The target was a DUF1311 domain-containing protein from Microvirga: MRYLPLAILVIIAASSTARAEDFCEGTTQYDMNMCAGREFEKTDKAMNERYAKLMKRLDPEDQVKLRQAQKAWVSYRQKMCEFEASGLGTVRSTIFAGCLTFITEGRIKYLEGHLNCEEGDLSCKGRSSDQN

The starting nanobody was: QVQLVESGGGLVQAGGSLRLSCAASGSISGIYMIGWYRQAPGKQRELVAVIMSKGPRYYADSVEGRSTISSDNAKNTVYLQLSSLKPEDTAVYYCNALAFKFSPGVTMVMYWGQGTQVTVSS

In silico complex, binder last:
Amino acid sequence: MRYLPLAILVIIAASSTARAEDFCEGTTQYDMNMCAGREFEKTDKAMNERYAKLMKRLDPEDQVKLRQAQKAWVSYRQKMCEFEASGLGTVRSTIFAGCLTFITEGRIKYLEGHLNCEEGDLSCKGRSSDQN
Amino acid sequence: QVQLVESGGGLVQAGGSLRLSCAASGSISGIYMIGWYRQAPGKQRELVAVIMSKGPRYYADSVEGRSTISSDNAKNTVYLQLSSLKPEDTAVYYCNALAFKFSPGVTMVMYWGQGTQVTVSS
Repeated sequence: MRYLPLAILVIIAASSTARAEDFCEGTTQYDMNMCAGREFEKTDKAMNERYAKLMKRLDPEDQVKLRQAQKAWVSYRQKMCEFEASGLGTVRSTIFAGCLTFITEGRIKYLEGHLNCEEGDLSCKGRSSDQN
Repeated sequence: QVQLVESGGGLVQAGGSLRLSCAASGSISGIYMIGWYRQAPGKQRELVAVIMSKGPRYYADSVEGRSTISSDNAKNTVYLQLSSLKPEDTAVYYCNALAFKFSPGVTMVMYWGQGTQVTVSS
């Protein structure tokens, strides 16, 4: 392969990138599953970023509590979406990934609620020392 | 609360074409996919085509190459173009919207239209 031009290696990399983007424009069950899975991966990453940011703002006791709650919630997410997608035929795997994305978006909103504390909200846990 | 209104069914000669429409209204922000199903007399309801909010489409083998699903987001309407119609395509065609709703966690909800009859004569 090294006796081939480096352009072949670039073409291979570009082909892999183009293939990944093509899933969300595709027309197969595989394309649906891959597109839905990629959207979940993006959403899951976004949630974990908010979780990490909130954890940095919490005292140690609350860190333990949130860590335990988050672990339980991840297990709940998996089991709930298994139940919601059960009994479905051709589109089950796609719907499962869509379910994971949807419930994870809700978790993001929950975590953001503690990161973006309203003035006077004593229930908000993630108030920065620089916020009032 | 999603409402689906189907149109475009009717009687057509074999080899002909029809365009079915599904207009969605109400609380449509949670719609994840819209699909077309059909049910012929004495048969089970079967998936025909699906379009997802993120763009992918799927076609059942029985209509692959003879159908196109598309959307007009400005009108909240999904279309199913059927061509090269065969008598075995005769069925009631149903629009379906699949949505996720918050309900301490997640609830999957399916909404169905009233159905539109497609009859293909030989």

Every structure and every verdict on binding here was computed, and none was measured.

The first variant was M52→L, in the binder's CDR2, where methionine lay against target M32 and T94. Predicted binding was essentially unchanged, so the starting design remained the incumbent. Leucine reached the same partners, suggesting that either hydrophobic side chain suited this spot.

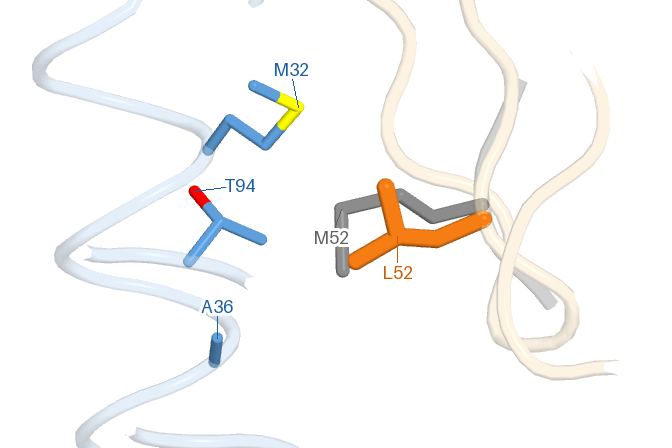
M52→L beside target M32, A36 and T94, with the old side chain gray, the new one orange and target residues blue. Only one of the repeated predictions is pictured each time, with dashes for its possible hydrogen bonds; the text counts only contacts that most of the models share.

Next came Y32→P in CDR1 and G55→M in CDR2. The tyrosine had rested on target G98, and the glycine had grazed target C24. By the model, this variant was far less likely to bind. It had no reliable placement on the target, so contacts could not explain the loss, though adding proline or removing glycine can reshape a loop.

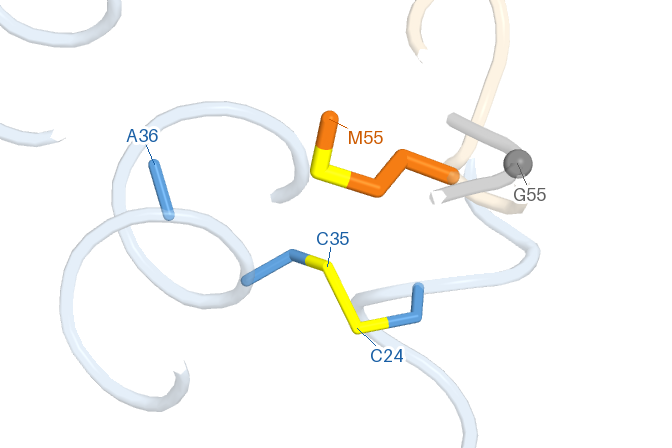
G55→M, overlaid on the earlier pose, near target C24, C35 and A36.

R57→Y was paired with F100→M. In CDR2, R57 had shared a backbone hydrogen bond with target G26, while F100 in CDR3 had covered target I95, G98, C99 and F102. Predicted binding was much weaker, and the arrangement of the complex became uncertain. Flexible methionine may have been a poor substitute for a ring on that helical surface.

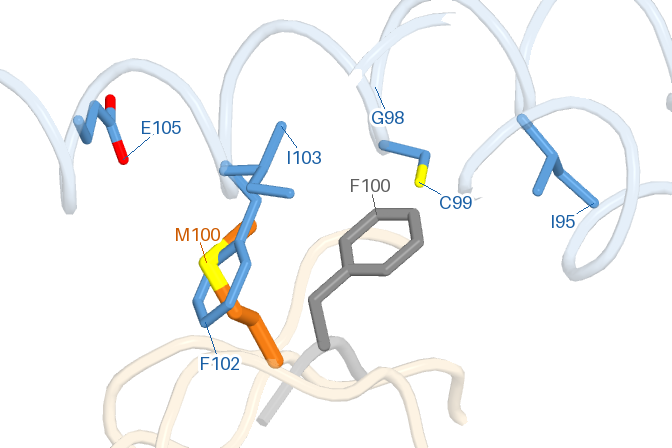
F100→M, overlaid on the earlier pose, near target I95, G98, C99 and F102.

Another variant combined Y58→R, L98→T, F100→I and G105→L. Binder Y58 had contacted target T28, Q29, M32 and T90, L98 and F100 had met the helix carrying target I95, and G105 had skimmed target Y76, F102 and I103. The model rated binding far less likely and offered no dependable pose. Losing aromatic and hydrophobic surface was a plausible cause.

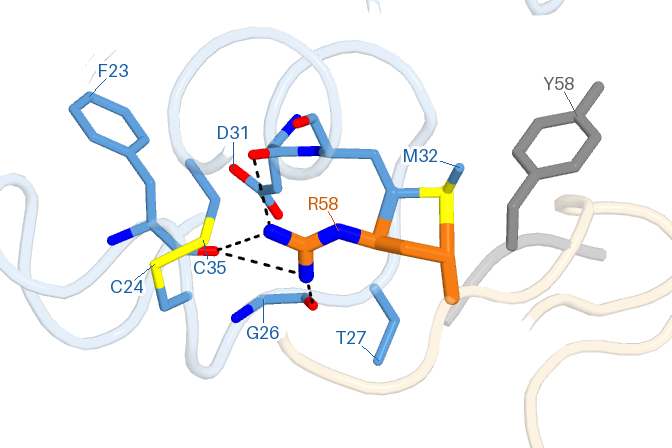
Y58→R, shown with target C24, G26, T27 and M32.

Then came Y32→A, R57→T, Y58→F and T107→R. On the target, the original residues had met G98, the backbone of G26, the patch around Q29 and, faintly, E84, respectively. Predicted binding was weaker. Binder F58 kept the tyrosine's partners and R107 stayed peripheral, but A32 made no lasting contact and T57 lacked the backbone bond. Either loss might have mattered.

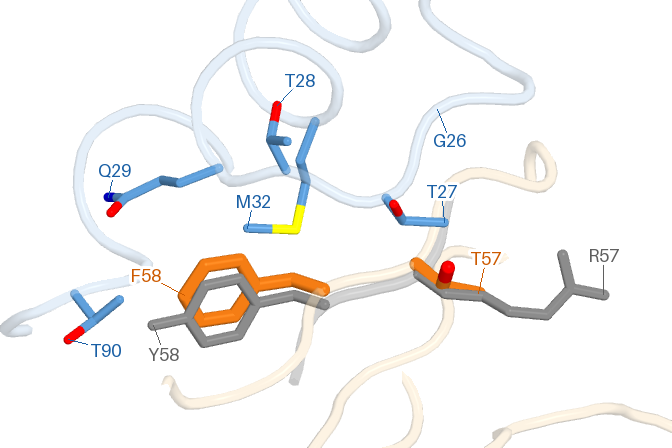
Y58→F and R57→T beside target G26, T28, Q29, M32 and T90.

Y58→F returned alongside I28→T, F102→D and M108→V. Binder Y58 had sat by target Q29, I28 had no regular partner, and binder F102 had brushed the target's own F102. Binder M108 had touched target L88 and bonded through its backbone to target E84. This combination was much less likely to bind, by the model. Its position was too uncertain to show why.

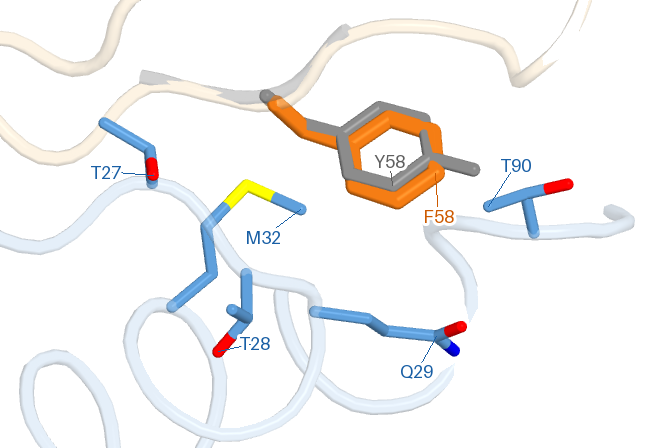
Y58→F, overlaid on the earlier pose, near target T28, Q29, M32 and T90.

Y32→R and V106→F changed the tyrosine over target G98 and a CDR3 valine nestled against target C99, F102 and I103. Predicted binding came out far weaker, with no trustworthy complex. The larger ring may have crowded the valine's niche, or arginine may have suited the nonpolar helix face poorly.

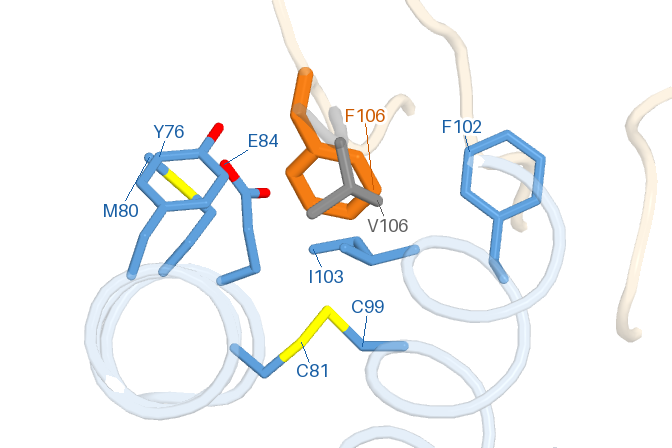
V106→F, shown with target Y76, C99, F102 and I103.

R57→L alone replaced the arginine whose backbone bonded to target G26. The variant was about as likely to bind as the incumbent, by the model, and was not kept. The bond survived, as a main-chain interaction can when the side chain changes, although binder K54 lost touch with target E39.

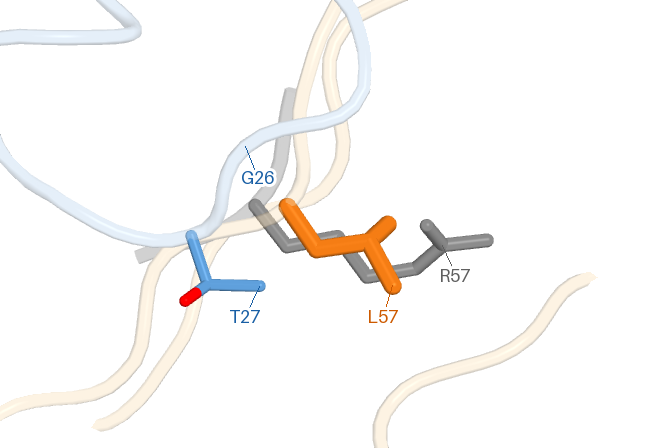
R57→L beside target G26 and T27.

R57→T and F102→D were then tried as a pair, at the backbone link to target G26 and the glancing contact with target F102. Predicted binding was stronger, and this variant became the incumbent. Binder T57 kept the link and D102 settled against target F102, while binder P104 lost its backbone bond to target Y76. A closer CDR3 fit may have helped, but neither swap was isolated.

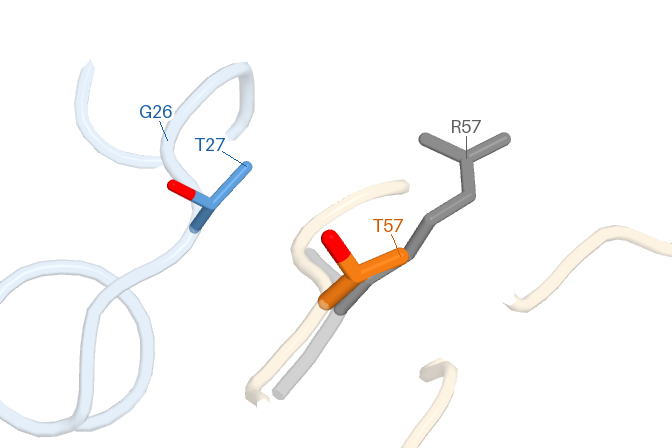
R57→T beside target G26 and T27.

On that background, G55→L replaced the glycine lying lightly against target C24. The model found binding far less likely and could not place the nanobody reliably. This swap acted alone, so even a residue with little contact could matter greatly. Probably the loop needed glycine's backbone freedom, or had no room for a side chain.

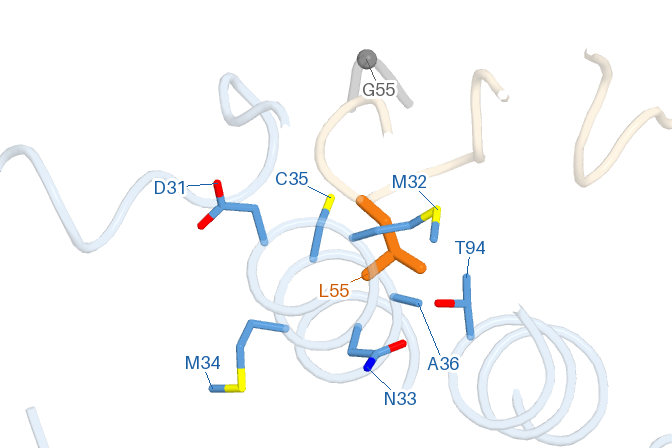
G55→L, overlaid on the earlier pose, near target M32, C35 and A36.

G55→A came with K101→I, at binder positions that had only grazed target C24 and F102, respectively. Predicted binding was again much weaker, and no clear pose emerged. Perhaps even a methyl group was too much at position 55, although the lysine swap could also have contributed.

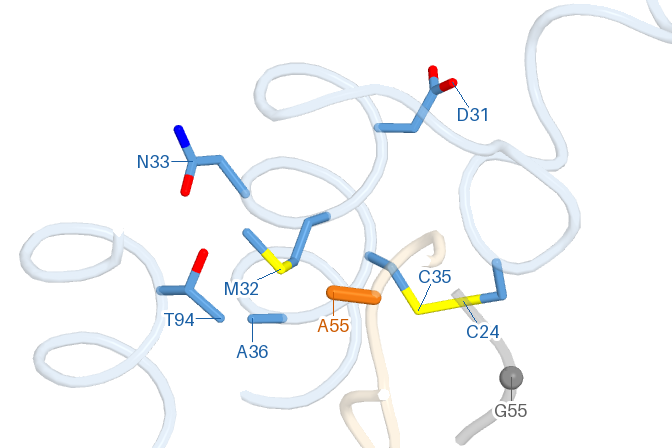
G55→A, overlaid on the earlier pose, near target C24, M32 and C35.

Y32→R and Y59→W replaced tyrosines that had leaned on target G98 and T27. The result was far less likely to bind, by the model, and its contacts could not be trusted. Arginine at binder position 32 had now featured in two large losses, making it a suspect, though always in company.

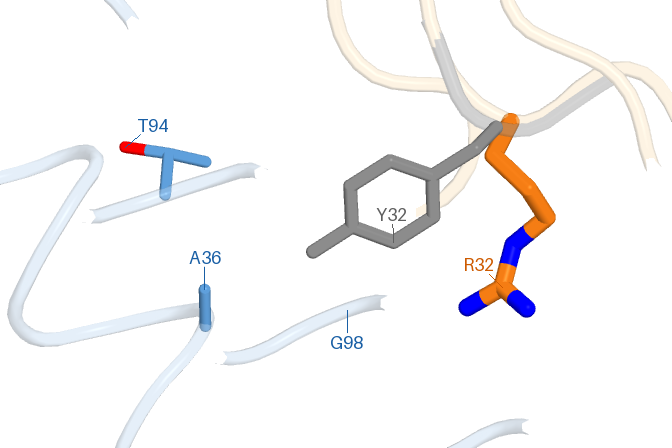
Y32→R, overlaid on the earlier pose, near target A36, T94 and G98.

G55→W and M108→R altered the glycine near target C24 and the methionine that met target E84 and L88. Much weaker predicted binding followed, without a credible pose. Arginine might in principle have paired with the glutamate, but the earlier glycine swaps suggested that tryptophan alone could account for the loss.

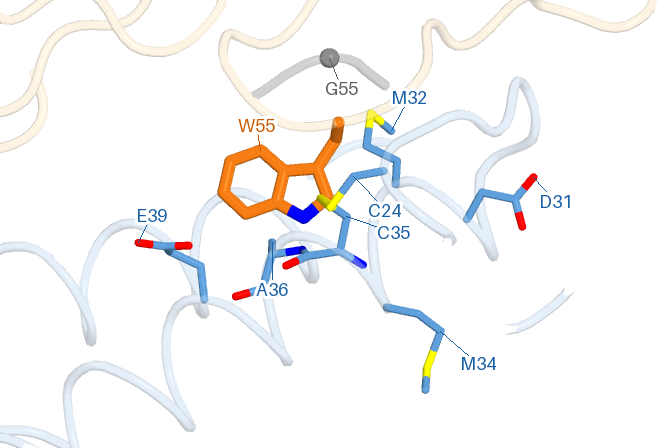
G55→W, overlaid on the earlier pose, near target C24, M32, C35 and E39.

The next variant carried G30→N, Y58→M, L98→I and M108→V. Binder G30 had no consistent partner, Y58 had covered target T28, Q29, M32 and T90, L98 had touched target I95, and M108 had met target E84 and L88. It was more likely to bind, by the model, and all four swaps passed into the incumbent.

Binder N30 stayed clear of the target, M58 kept the tyrosine's partners except T90, and I98 still met target I95. Binder V108 retained the backbone bond and pressed against target E84 and I95. Elsewhere, binder Y32 reached target I95, and binder M33 gained target V91 and T94. Together the swaps may have tightened hydrophobic packing around that helix.

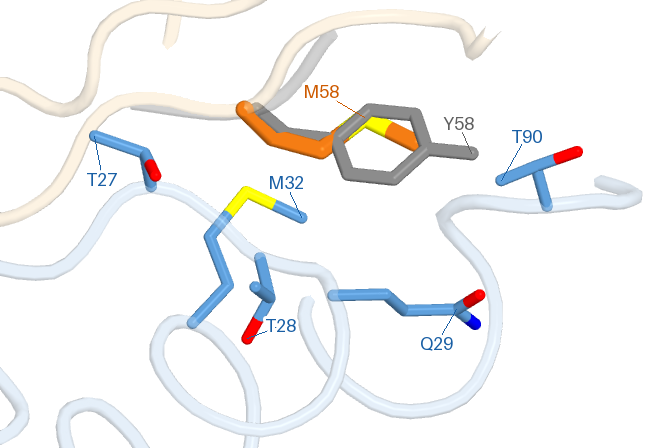
Y58→M beside target T28, Q29, M32 and T90.

M33→K, V50→T, G55→D and F100→Y followed. Binder M33 had lain on target V91, T94 and I95, V50 on target M32, G55 near target C24, and F100 along the target helix from I95 to F102. Predicted binding was far weaker, with no settled placement. Every swap added polarity near largely nonpolar surface, a likely cost on top of losing the glycine.

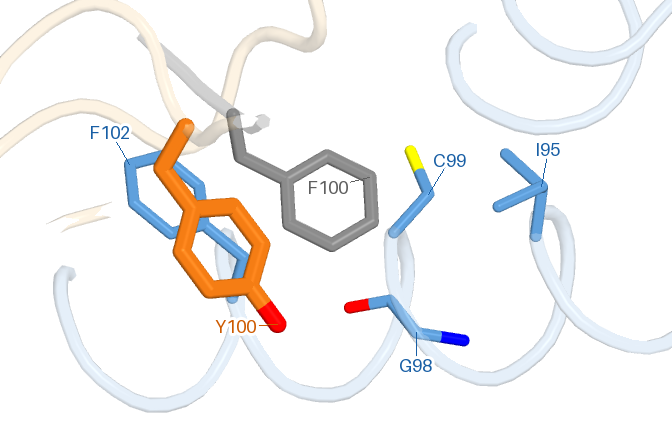
F100→Y, overlaid on the earlier pose, near target I95, G98, C99 and F102.

P56→A changed a CDR2 proline that had rested against target C24 and C35. This single swap made predicted binding stronger and joined the incumbent. Alanine kept those partners, touched target M32 and formed a backbone-to-backbone hydrogen bond with target C24. Proline lacks the amide hydrogen that alanine can donate, which probably explained the gain. Nearby, binder M52 traded target T94 for C35, and binder Y59 left target T27.

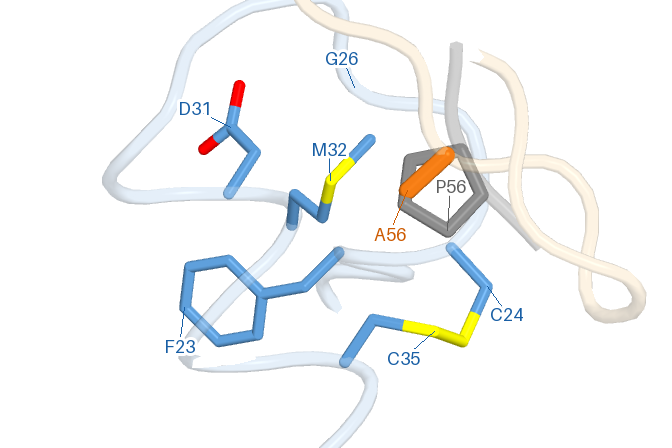
P56→A beside target C24, M32 and C35.

T57→R restored the original arginine where threonine had hydrogen-bonded to the backbone of target G26 and T28. Predicted binding hardly moved, so threonine stayed. Arginine preserved the main-chain pairing and bonded to the backbone of target E25. The tie suggested that the backbone mattered most here, and that F102→D may have driven the earlier paired gain, though the background had since changed.

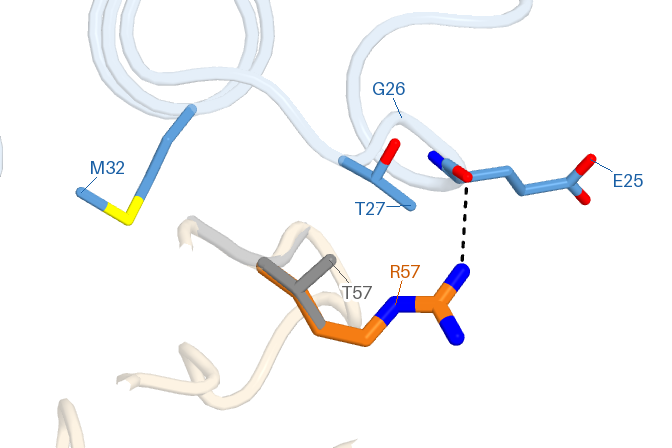
T57→R beside target E25, G26 and T27.

Y32→E, A56→G, T57→Y and V106→R were made together. Binder Y32 had covered target T94, I95 and G98, A56 and T57 had paired with the target backbone at C24, G26 and T28, and V106 had met target C99, F102 and I103. By the model, binding was far less likely.

Binder E32 only brushed target I95, and R106 left the valine's patch for a faint contact with target E84. Binder G56 kept its hydrogen bond but lost alanine's packing, while Y57 held target G26 and touched T27 but lost the bond to T28. Putting charges on hydrophobic patches was a likely part of the cost.

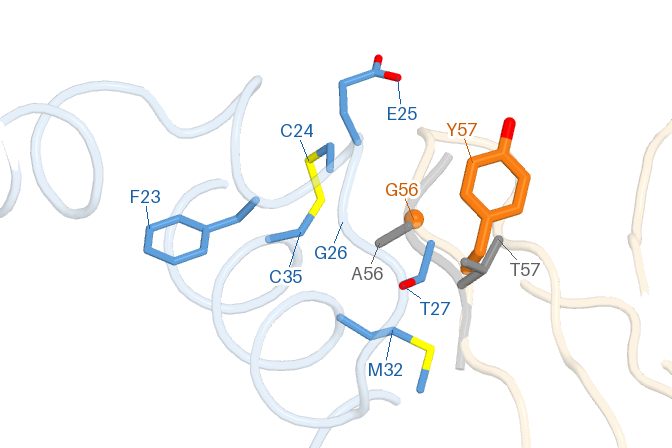
T57→Y and A56→G beside target C24, G26, T27 and M32.

The best design overall was therefore the incumbent established by P56→A, which also carried G30→N, R57→T, Y58→M, L98→I, F102→D and M108→V. Its predicted binding was far stronger than the starting nanobody's, and its interface was modelled with confidence.

Its sequence was: QVQLVESGGGLVQAGGSLRLSCAASGSISNIYMIGWYRQAPGKQRELVAVIMSKGATMYADSVEGRSTISSDNAKNTVYLQLSSLKPEDTAVYYCNAIAFKDSPGVTVVMYWGQGTQVTVSS

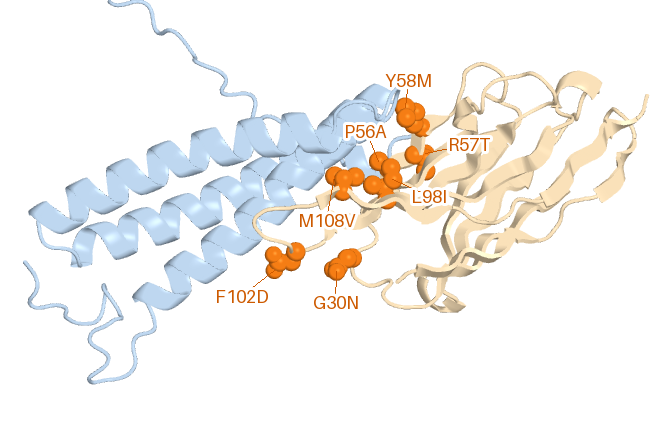
The whole final complex, with the target pale blue, the binder pale orange and side chains that differ from the start as orange spheres.

Against this target, the predictions favored a hydrophobic cover over the helical surface from V91 to I103. The binder supplied it with aromatic Y32 and F100, flexible M33, and compact, branched I98, V106 and V108, the last also bonding through its backbone to target E84. Every variant that replaced binder Y32, M33, F100 or V106 had weaker predicted binding, although none of those swaps was tested alone. Charge looked risky at these core positions, whereas aspartate was accommodated at binder position 102.

The predictions also favored a CDR2 whose backbone paired with the target's at C24, G26 and T28. On the binder, that meant alanine over proline at 56, with threonine or arginine serving about equally at 57, and nonpolar side chains at 50, 52 and 58 around target M32. The clearest thing to avoid was replacing binder G55: it scarcely touched the target, yet every variant without it was far less likely to bind, by the model.